# Designing a minibinder for an ephrin receptor-like domain

How does a small helical protein hold on to a surface made mostly of loops? This site offers proline rings, aromatic and aliphatic side chains, and exposed backbone, so a binder has to cover nonpolar surface without stranding polar groups away from water. The target is a tyrosine-protein kinase ephrin type A/B receptor-like domain-containing protein from birds (Neognathae).

Target sequence: MVCPAGYYCLPGTKAGNEYPCPVGTYSNRTGLRNPRECLPCPGGTFCASAGLVSPSGPCLPGYYCTLKARVPNPANDATGGLCPAGHYCPAGSNEPQPCPSGMFLPQSGMAYHNACLPCPGGKFCQGEGLMSVSGV

Starting binder, 77 residues: GGGVKIIKLSKKQQYKTFRFMEKMAKKDNEAKEFAKYARKQLKKKDFKIANIALNQALDFVKKMYPKEYKEFMKKNQ

The predicted pose of the binder on its target:
């Protein structure tokens, strides 16, 4: 029998569910022979269980996920993190989106573009991704 | 700071918290994004992921709307 999706089958495998693709990975194909053939959970998604045939879902608003995320809210590690100040991250973000020039954002963990604050009068905000005003 | 502290919410507490987030979503677009995400998880009955999402949502409200947060927590302790 062909190795089922979400699993890989090493030589001598007796049951198709013996070796699940590990958390942070998935398989939408049958016939996998080793764990290296399991696909990494793509950026913007997470894979919370072993044996997945597709990603668990999009990452949490206010976070971004790069590759192999295992949770929707990575803890600032190789798989993603909290959306940094100066940026916003809608649900399913693979990278932070910078607040545009003329704006700034001191809070982290923001999810929507209008969290960006306009530079107040008497000050200027030069460049993107600013957490604070540039000057007076 | 660091990540949001995750407190285990019962299913009943998750639905109460979600309804609170729907109310907040009427006046705050960030709250709206958190509520949309939590709604999808609750519809799927993915209570583990809904718990994470609702804790994040409460932390947002605690920081941005501390009066509403305190009132909700007092009534739902």
């Amino acid at each position: 029998m062909v190795c089922p999706a979400g699993y890989y089958c090493l030589p001598g495998t007796k049951a198709g569910n013996e070796y699940p693709c590990p958390v942070g990975t998935y398989s939408n194909r049958t016939g996998l022979r080793n764990p290296r053939e399991c696909l990494p959970c793509p950026g913007g998604t997470f894979c919370a269980s072993a044996g997945l045939v597709s990603p668990s879902g999009p990452c949490l608003p206010g976070y971004y996920c790069t590759l192999k995320a295992r949770v929707p809210n990575p803890a600032n590690d190789a798989t993603g993190g909290l959306c940094p100040a100066g940026h916003y991250c809608p649900a399913g973000s693979n990278e932070p989106q910078p607040c545009p020039s003329g704006m700034f954002l001191p809070q982290s963990g923001m999810a929507y573009h209008n969290a960006c604050l306009p530079c107040p009068g008497g000050k200027f905000c030069q460049g993107e991704g600013l957490m604070s005003v540039s000057g007076v | 700071g660091g990540g949001v502290k995750i407190i285990k919410l019962s299913k009943k507490q998750q639905y109460k918290t979600f309804r609170f987030m729907e109310k907040m979503a009427k006046k705050d677009n960030e709250a709206k994004e958190f509520a949309k995400y939590a709604r999808k998880q609750l519809k799927k009955k993915d209570f583990k992921i809904a718990n994470i999402a609702l804790n994040q949502a409460l932390d947002f409200v605690k920081k941005m709307y501390p009066k509403e947060y305190k009132e909700f927590m007092k009534k739902n302790q």

Every structure here, and every verdict on whether an edit helps, harms or preserves binding, is computed rather than measured.

The starting binder meets the target with its second and third helices. On helix 2, N29, E30 and E33 gather around target Y112, F34 rests on target P61, and Y37 lies along the target loop from P58 to P61. On helix 3, I49 and I52 meet target P72, Q56 lies against target L60 and Y63, and F60 touches target M110. Each design below edits the binder and is compared with the best design so far, from which it is made.

## 1. Y to T at position 37, I to Y at position 52

Y to T at position 37 with I to Y at position 52 is predicted to be unfavorable for binding. Binder Y37 covers target P58 through P61 and hydrogen-bonds to the P58 backbone, while binder I52 rests on target P72. The variant has no reliable placement. Threonine is probably too short to replace tyrosine, but either edit could be responsible, and neither is kept.

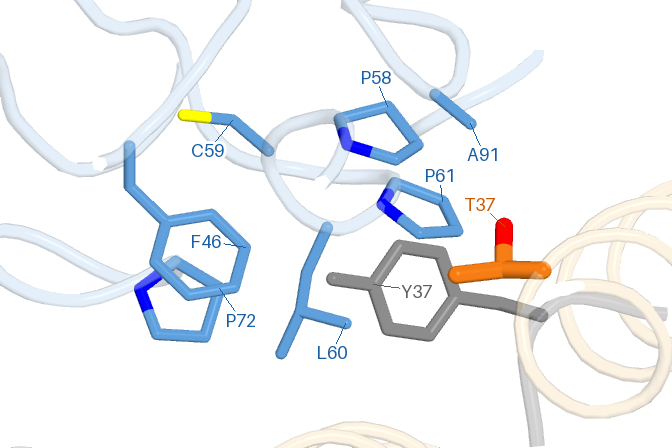
Y to T at position 37, with the old side chain in gray, the new one in orange and target residues, including P58 through P61, in blue. The close-ups each come from a single predicted structure, whose polar contacts are dashed; the text follows the consensus of the predictions, so the two can differ.

## 2. I to W at position 6

With I to W at position 6, the binder's predicted grip loosens. Binder I6 sits in a loop without lasting target contact, and the variant's binding position is uncertain. The contacts do not explain the loss, and isoleucine stays.

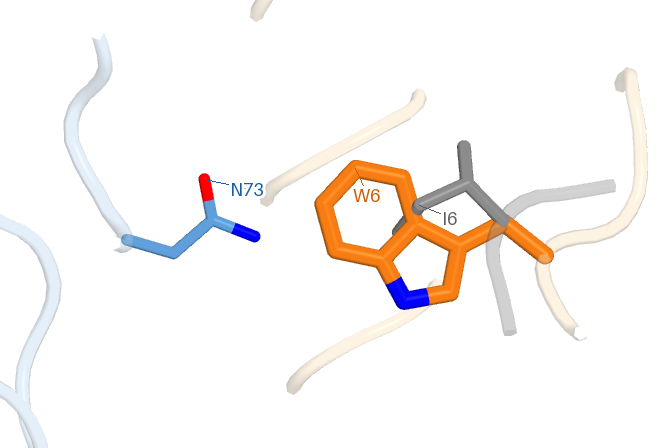
I to W at position 6, overlaid on the earlier pose, with target N73.

## 3. E to I at position 33

With I replacing E at position 33, the modelled complex seems more loosely bound. Binder E33 lies against target Y112, whereas the variant cannot be placed with confidence. Glutamate can lay its methylene groups against a ring while keeping its charge in water, which a shorter, branched isoleucine may not imitate. The edit is dropped.

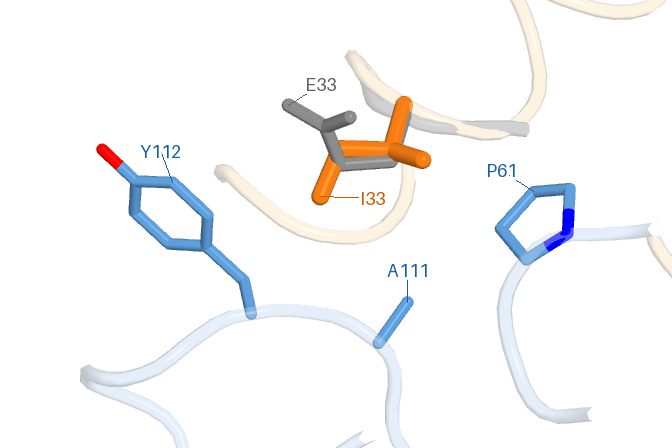
E to I at position 33, overlaid on the earlier pose, with target P61, A111 and Y112.

## 4. Y to E at position 37

The expected effect of Y to E at position 37 on affinity is detrimental. The ring that covers target P58 through P61 is gone, and no dependable pose emerges. A carboxylate is costly to remove from water and probably suits this nonpolar stretch poorly. The start remains the best design so far.

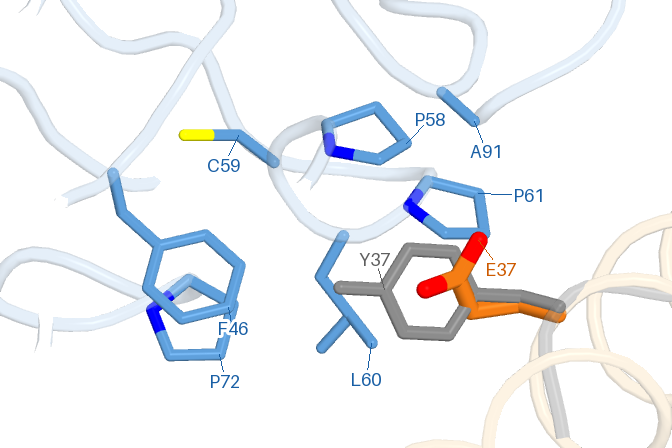
Y to E at position 37, overlaid on the earlier pose, with target P58 through P61.

## 5. N to P at position 29

N to P at position 29 is predicted to strengthen binding. Both residues lean on target Y112 from helix 2, so no new partner accounts for the gain. Proline rings often stack well on aromatic rings, and proline's restricted backbone may also steady the local shape. P29 is carried forward.

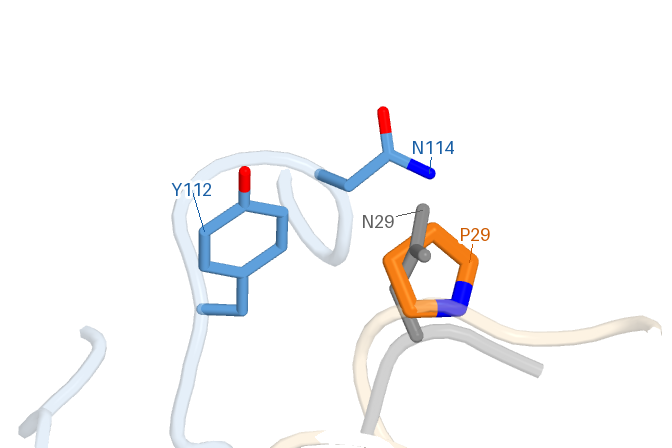
N to P at position 29, with target Y112 and N114.

## 6. E to L at position 30

E to L at position 30 is computed to be strongly unfavorable. In the best design so far, binder E30 touches target M110, A111, Y112 and A115, and hydrogen-bonds to the backbone of A111 and Y112. A leucine side chain cannot form hydrogen bonds, which may be why the variant finds no convincing pose. It is set aside.

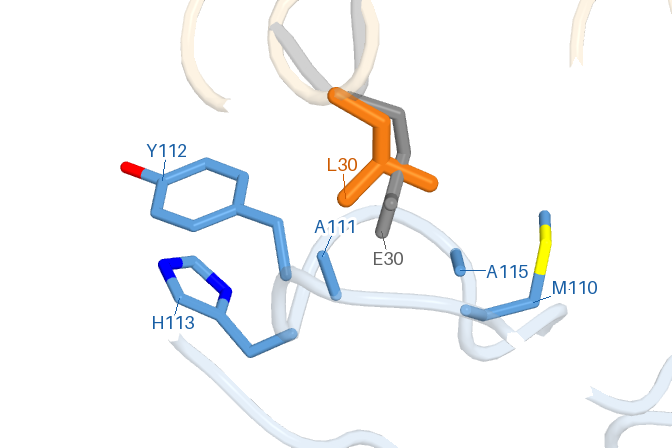
E to L at position 30, overlaid on the earlier pose, with target M110, A111, Y112 and A115.

## 7. E to N at position 30, F to H at position 34

With E to N at position 30 and F to H at position 34, the predicted grip on the target tightens. Binder N30 preserves the hydrogen bonding to the backbone of target A111 and Y112, still rests on Y112, and adds a hydrogen bond to target N114, though it gives up packing against M110, A111 and A115. Binder H34 keeps the phenylalanine's contact with target P61 but not with A111.

Asparagine's neutral amide can both donate and accept hydrogen bonds, a plausible match for exposed backbone. The gain nevertheless belongs to the pair, and both edits are carried forward.

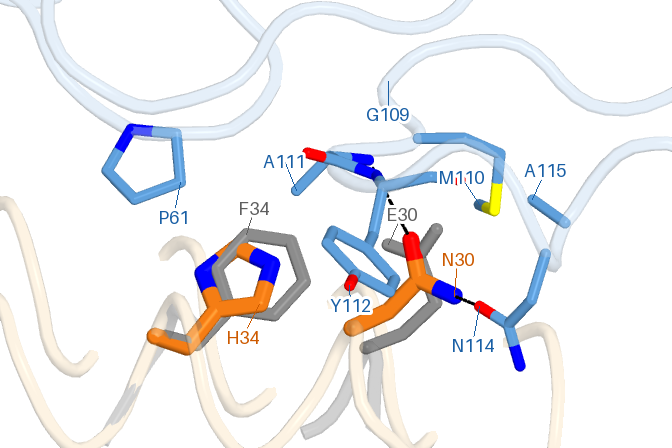
E to N at position 30 and F to H at position 34, with target P61, A111, Y112 and N114.

## 8. Y to M at position 37, Q to V at position 56

With Y to M at position 37 and Q to V at position 56, the modelled complex seems far more loosely bound. Binder M37 still reaches target P58, L60 and P61, but loses the backbone hydrogen bond and the tyrosine's contacts with target C59 and A91. Binder V56 meets target L60 and Y63, as glutamine does. Elsewhere, binder E33 comes away from target Y112. The lost contacts cast suspicion on position 37, although this design alone cannot separate the edits. The pair is rejected.

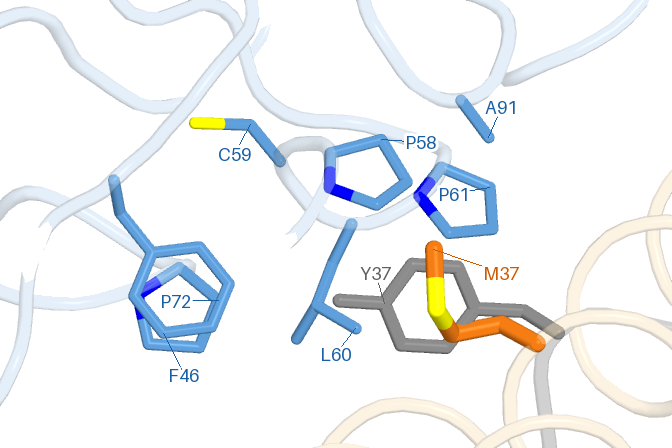
Y to M at position 37, with target P58 through P61 and A91.

## 9. N to Y at position 30, I to K at position 52

The expected effect of N to Y at position 30 with I to K at position 52 is severely detrimental. Before the edits, binder N30 bonds to the target backbone, and binder I52 sits against target L60, P72 and N73. Afterward, the binding arrangement is unresolved. Tyrosine may be too bulky for the first site, and lysine may bring charge into the largely nonpolar second. Neither is retained.

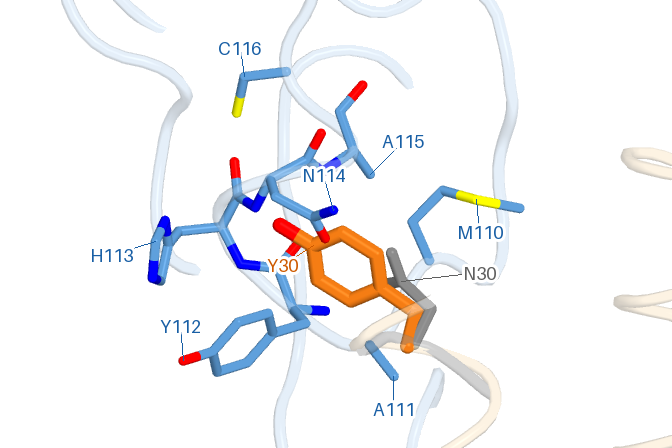
N to Y at position 30, overlaid on the earlier pose, with target M110 through C116.

## 10. K to H at position 63

K to H at position 63 is predicted to weaken binding greatly. Binder K63, on helix 3, only brushes target Q107 and S108, and histidine makes no persistent contact. So small a change in contacts does not explain so large a loss. Lysine stays.

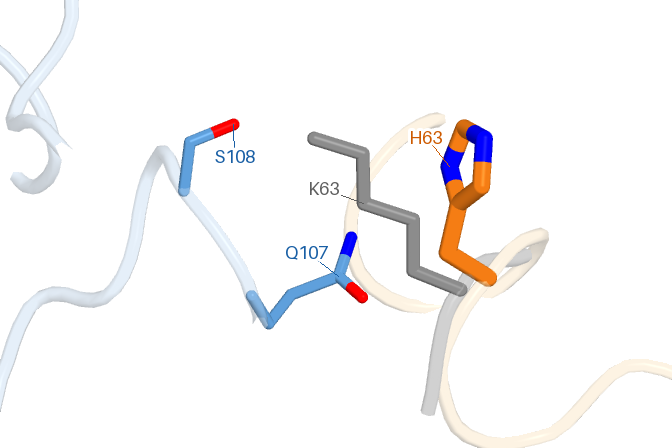
K to H at position 63, with target Q107 and S108.

## 11. Y to V at position 37, K to Y at position 44

Y to V at position 37 with K to Y at position 44 is computed to be highly unfavorable. Binder K44, on helix 2, merely grazes target S56, whereas binder Y37 spans target P58 through P61. The variant yields no trustworthy pose. Valine's short reach and lack of a hydroxyl make it the likelier cause, though the other edit may contribute. Both are dropped.

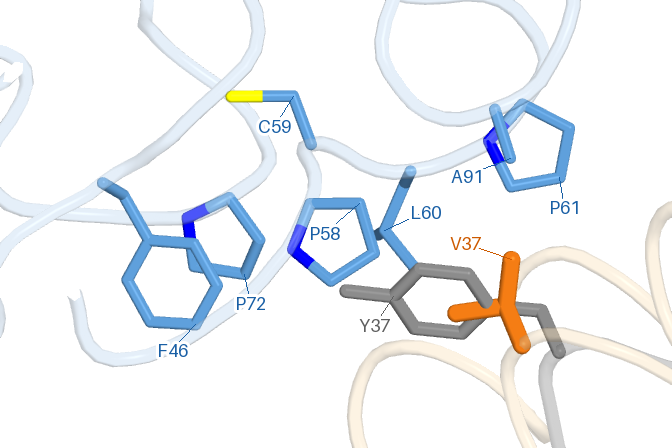
Y to V at position 37, with target P58 through P61 and A91.

## 12. G to I at position 3, Y to F at position 37

With G to I at position 3 and Y to F at position 37, the predicted grip loosens. Binder F37 keeps all of the tyrosine's packing partners but loses the hydrogen bond to target P58. That suggests the hydroxyl matters beyond the ring itself. However, the loop edit also removes binder G3's faint contact with target Y63 and may restrict the backbone, so the cause is not isolated. Neither edit is kept.

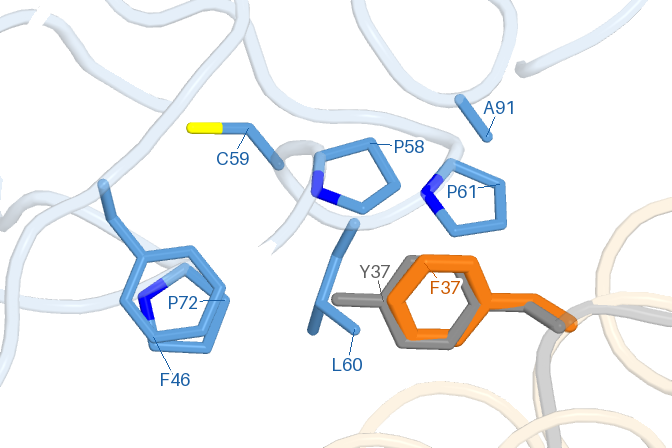
Y to F at position 37, with target P58 through P61 and A91.

## 13. G to Q at position 1

With G to Q at position 1, the modelled complex seems about as tightly bound. The binder's terminal glycine has no stable partner, and glutamine only skims target N76. A mobile chain end probably gains little from such a touch, and the edit is not adopted.

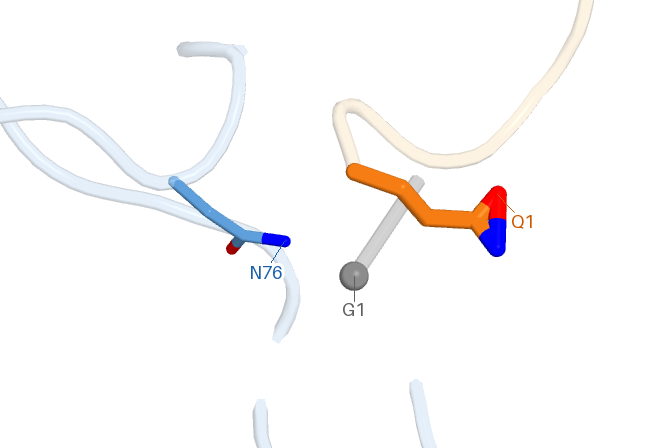
G to Q at position 1, with target N76.

## 14. H to M at position 34, Y to F at position 37

The expected effect of H to M at position 34 with Y to F at position 37 is strongly detrimental. Binder M34 touches target P61, as histidine does. Binder F37 again lacks the backbone hydrogen bond, and here also loses target C59 and A91. The drop is larger than in design 12, hinting that a ring at position 34 helps seat helix 2, but the methionine is not tested alone. The pair is discarded.

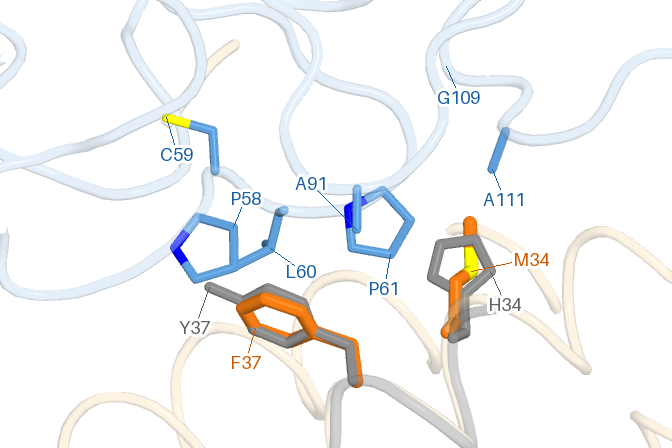
Y to F at position 37 and H to M at position 34, with target P58 through P61, A91 and A111.

## 15. I to S at position 6

I to S at position 6 is predicted to leave binding essentially unchanged. Binder I6 now has a glancing contact with target N73, which serine gives up at no evident cost. Since a small polar residue is tolerated, the tryptophan in design 2 may suffer from its bulk. Isoleucine remains.

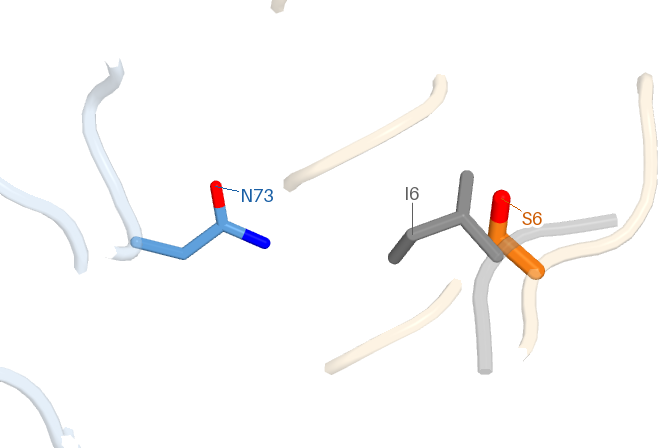
I to S at position 6, with target N73.

## 16. Y to T at position 37

Y to T at position 37, on its own, is computed to be very unfavorable. Binder Y37 both covers the target loop and bonds to its backbone at P58, while the variant has no well-defined placement. Threonine also carries a hydroxyl, but presumably holds it too close to the helix and offers too little surface. Tyrosine stays.

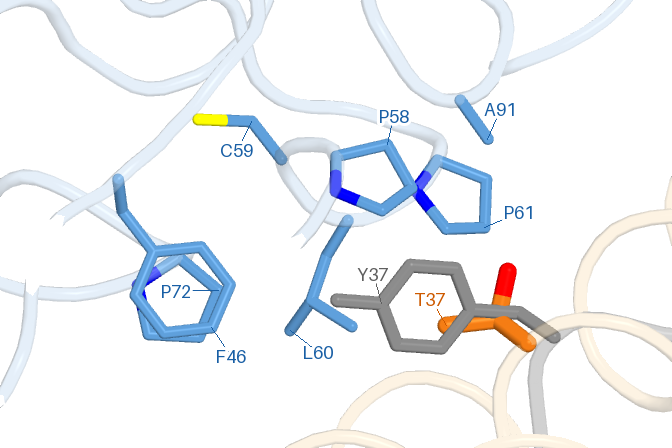
Y to T at position 37, with target F46, P58 through P61, P72 and A91.

## 17. G to I at position 3, I to S at position 49

With G to I at position 3 and I to S at position 49, the predicted grip loosens sharply. Binder I49 nestles against target F46 and P72, whereas binder G3 hardly reaches target Y63. The variant's contacts cannot be assigned reliably. Serine probably leaves the nonpolar patch poorly covered, but isoleucine at position 3 also appears in the weaker design 12 and may share the blame. Neither edit goes forward.

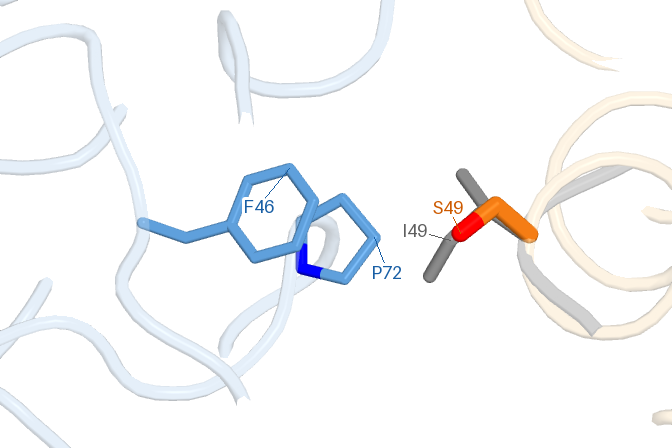
I to S at position 49, overlaid on the earlier pose, with target F46 and P72.

## 18. Q to V at position 56

With Q to V at position 56 alone, the modelled complex seems more tightly bound. Both side chains lie against target L60 and Y63. Glutamine makes no hydrogen bond to the target there, so valine plausibly covers the same surface without the cost of burying an amide. The edit is kept. It also implies that the loss in design 8 comes from the methionine at position 37, alone or in combination.

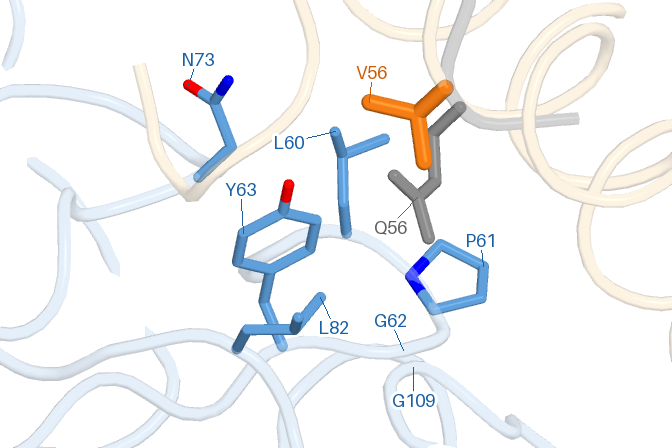
Q to V at position 56, with target L60, P61, Y63 and L82.

## What this target wants from a binder

Design 18 is the best overall, with a confidently modelled interface and far better predicted binding than the start. It carries N to P at position 29, E to N at position 30, F to H at position 34 and Q to V at position 56.

Final sequence: GGGVKIIKLSKKQQYKTFRFMEKMAKKDPNAKEHAKYARKQLKKKDFKIANIALNVALDFVKKMYPKEYKEFMKKNQ

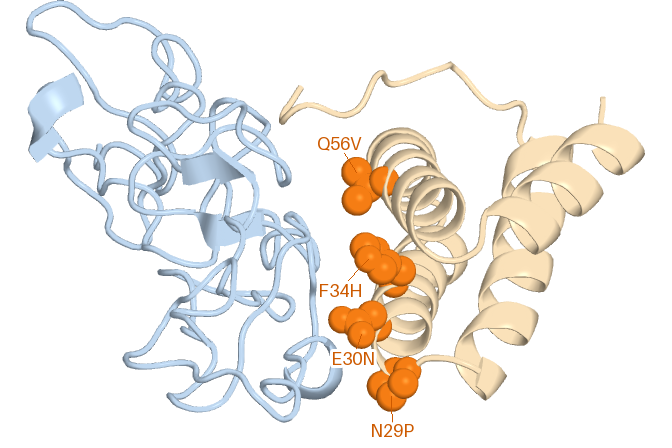
The whole final complex, with the target in pale blue, the binder in pale orange and the side chains that differ from the start as orange spheres.

On helix 2, the predictions favor packing combined with hydrogen bonds to the target backbone. The clearest case is binder Y37, which lies along target P58 through P61 and bonds to P58; every design that replaces it fares worse. Around target Y112, they favor proline at binder position 29, a hydrogen-bonding side chain at 30, and glutamate over isoleucine at 33. Asparagine at 30 and histidine at 34, the latter on target P61, are supported as a pair.

On helix 3, the predictions favor nonpolar side chains against nonpolar surface. Valine at 56, on target L60 and Y63, has direct support. Isoleucines at 49 and 52, around target P72, look worth keeping, though the evidence comes from paired edits. Binder F60 and M64 both meet target M110 but are untested.

The predictions argue against shortening or charging position 37, placing leucine at 30 or tryptophan at 6, and exchanging binder K63 for histidine, despite its marginal contacts. Overall, they favor added hydrophobicity selectively, with polar groups kept wherever the target presents its backbone.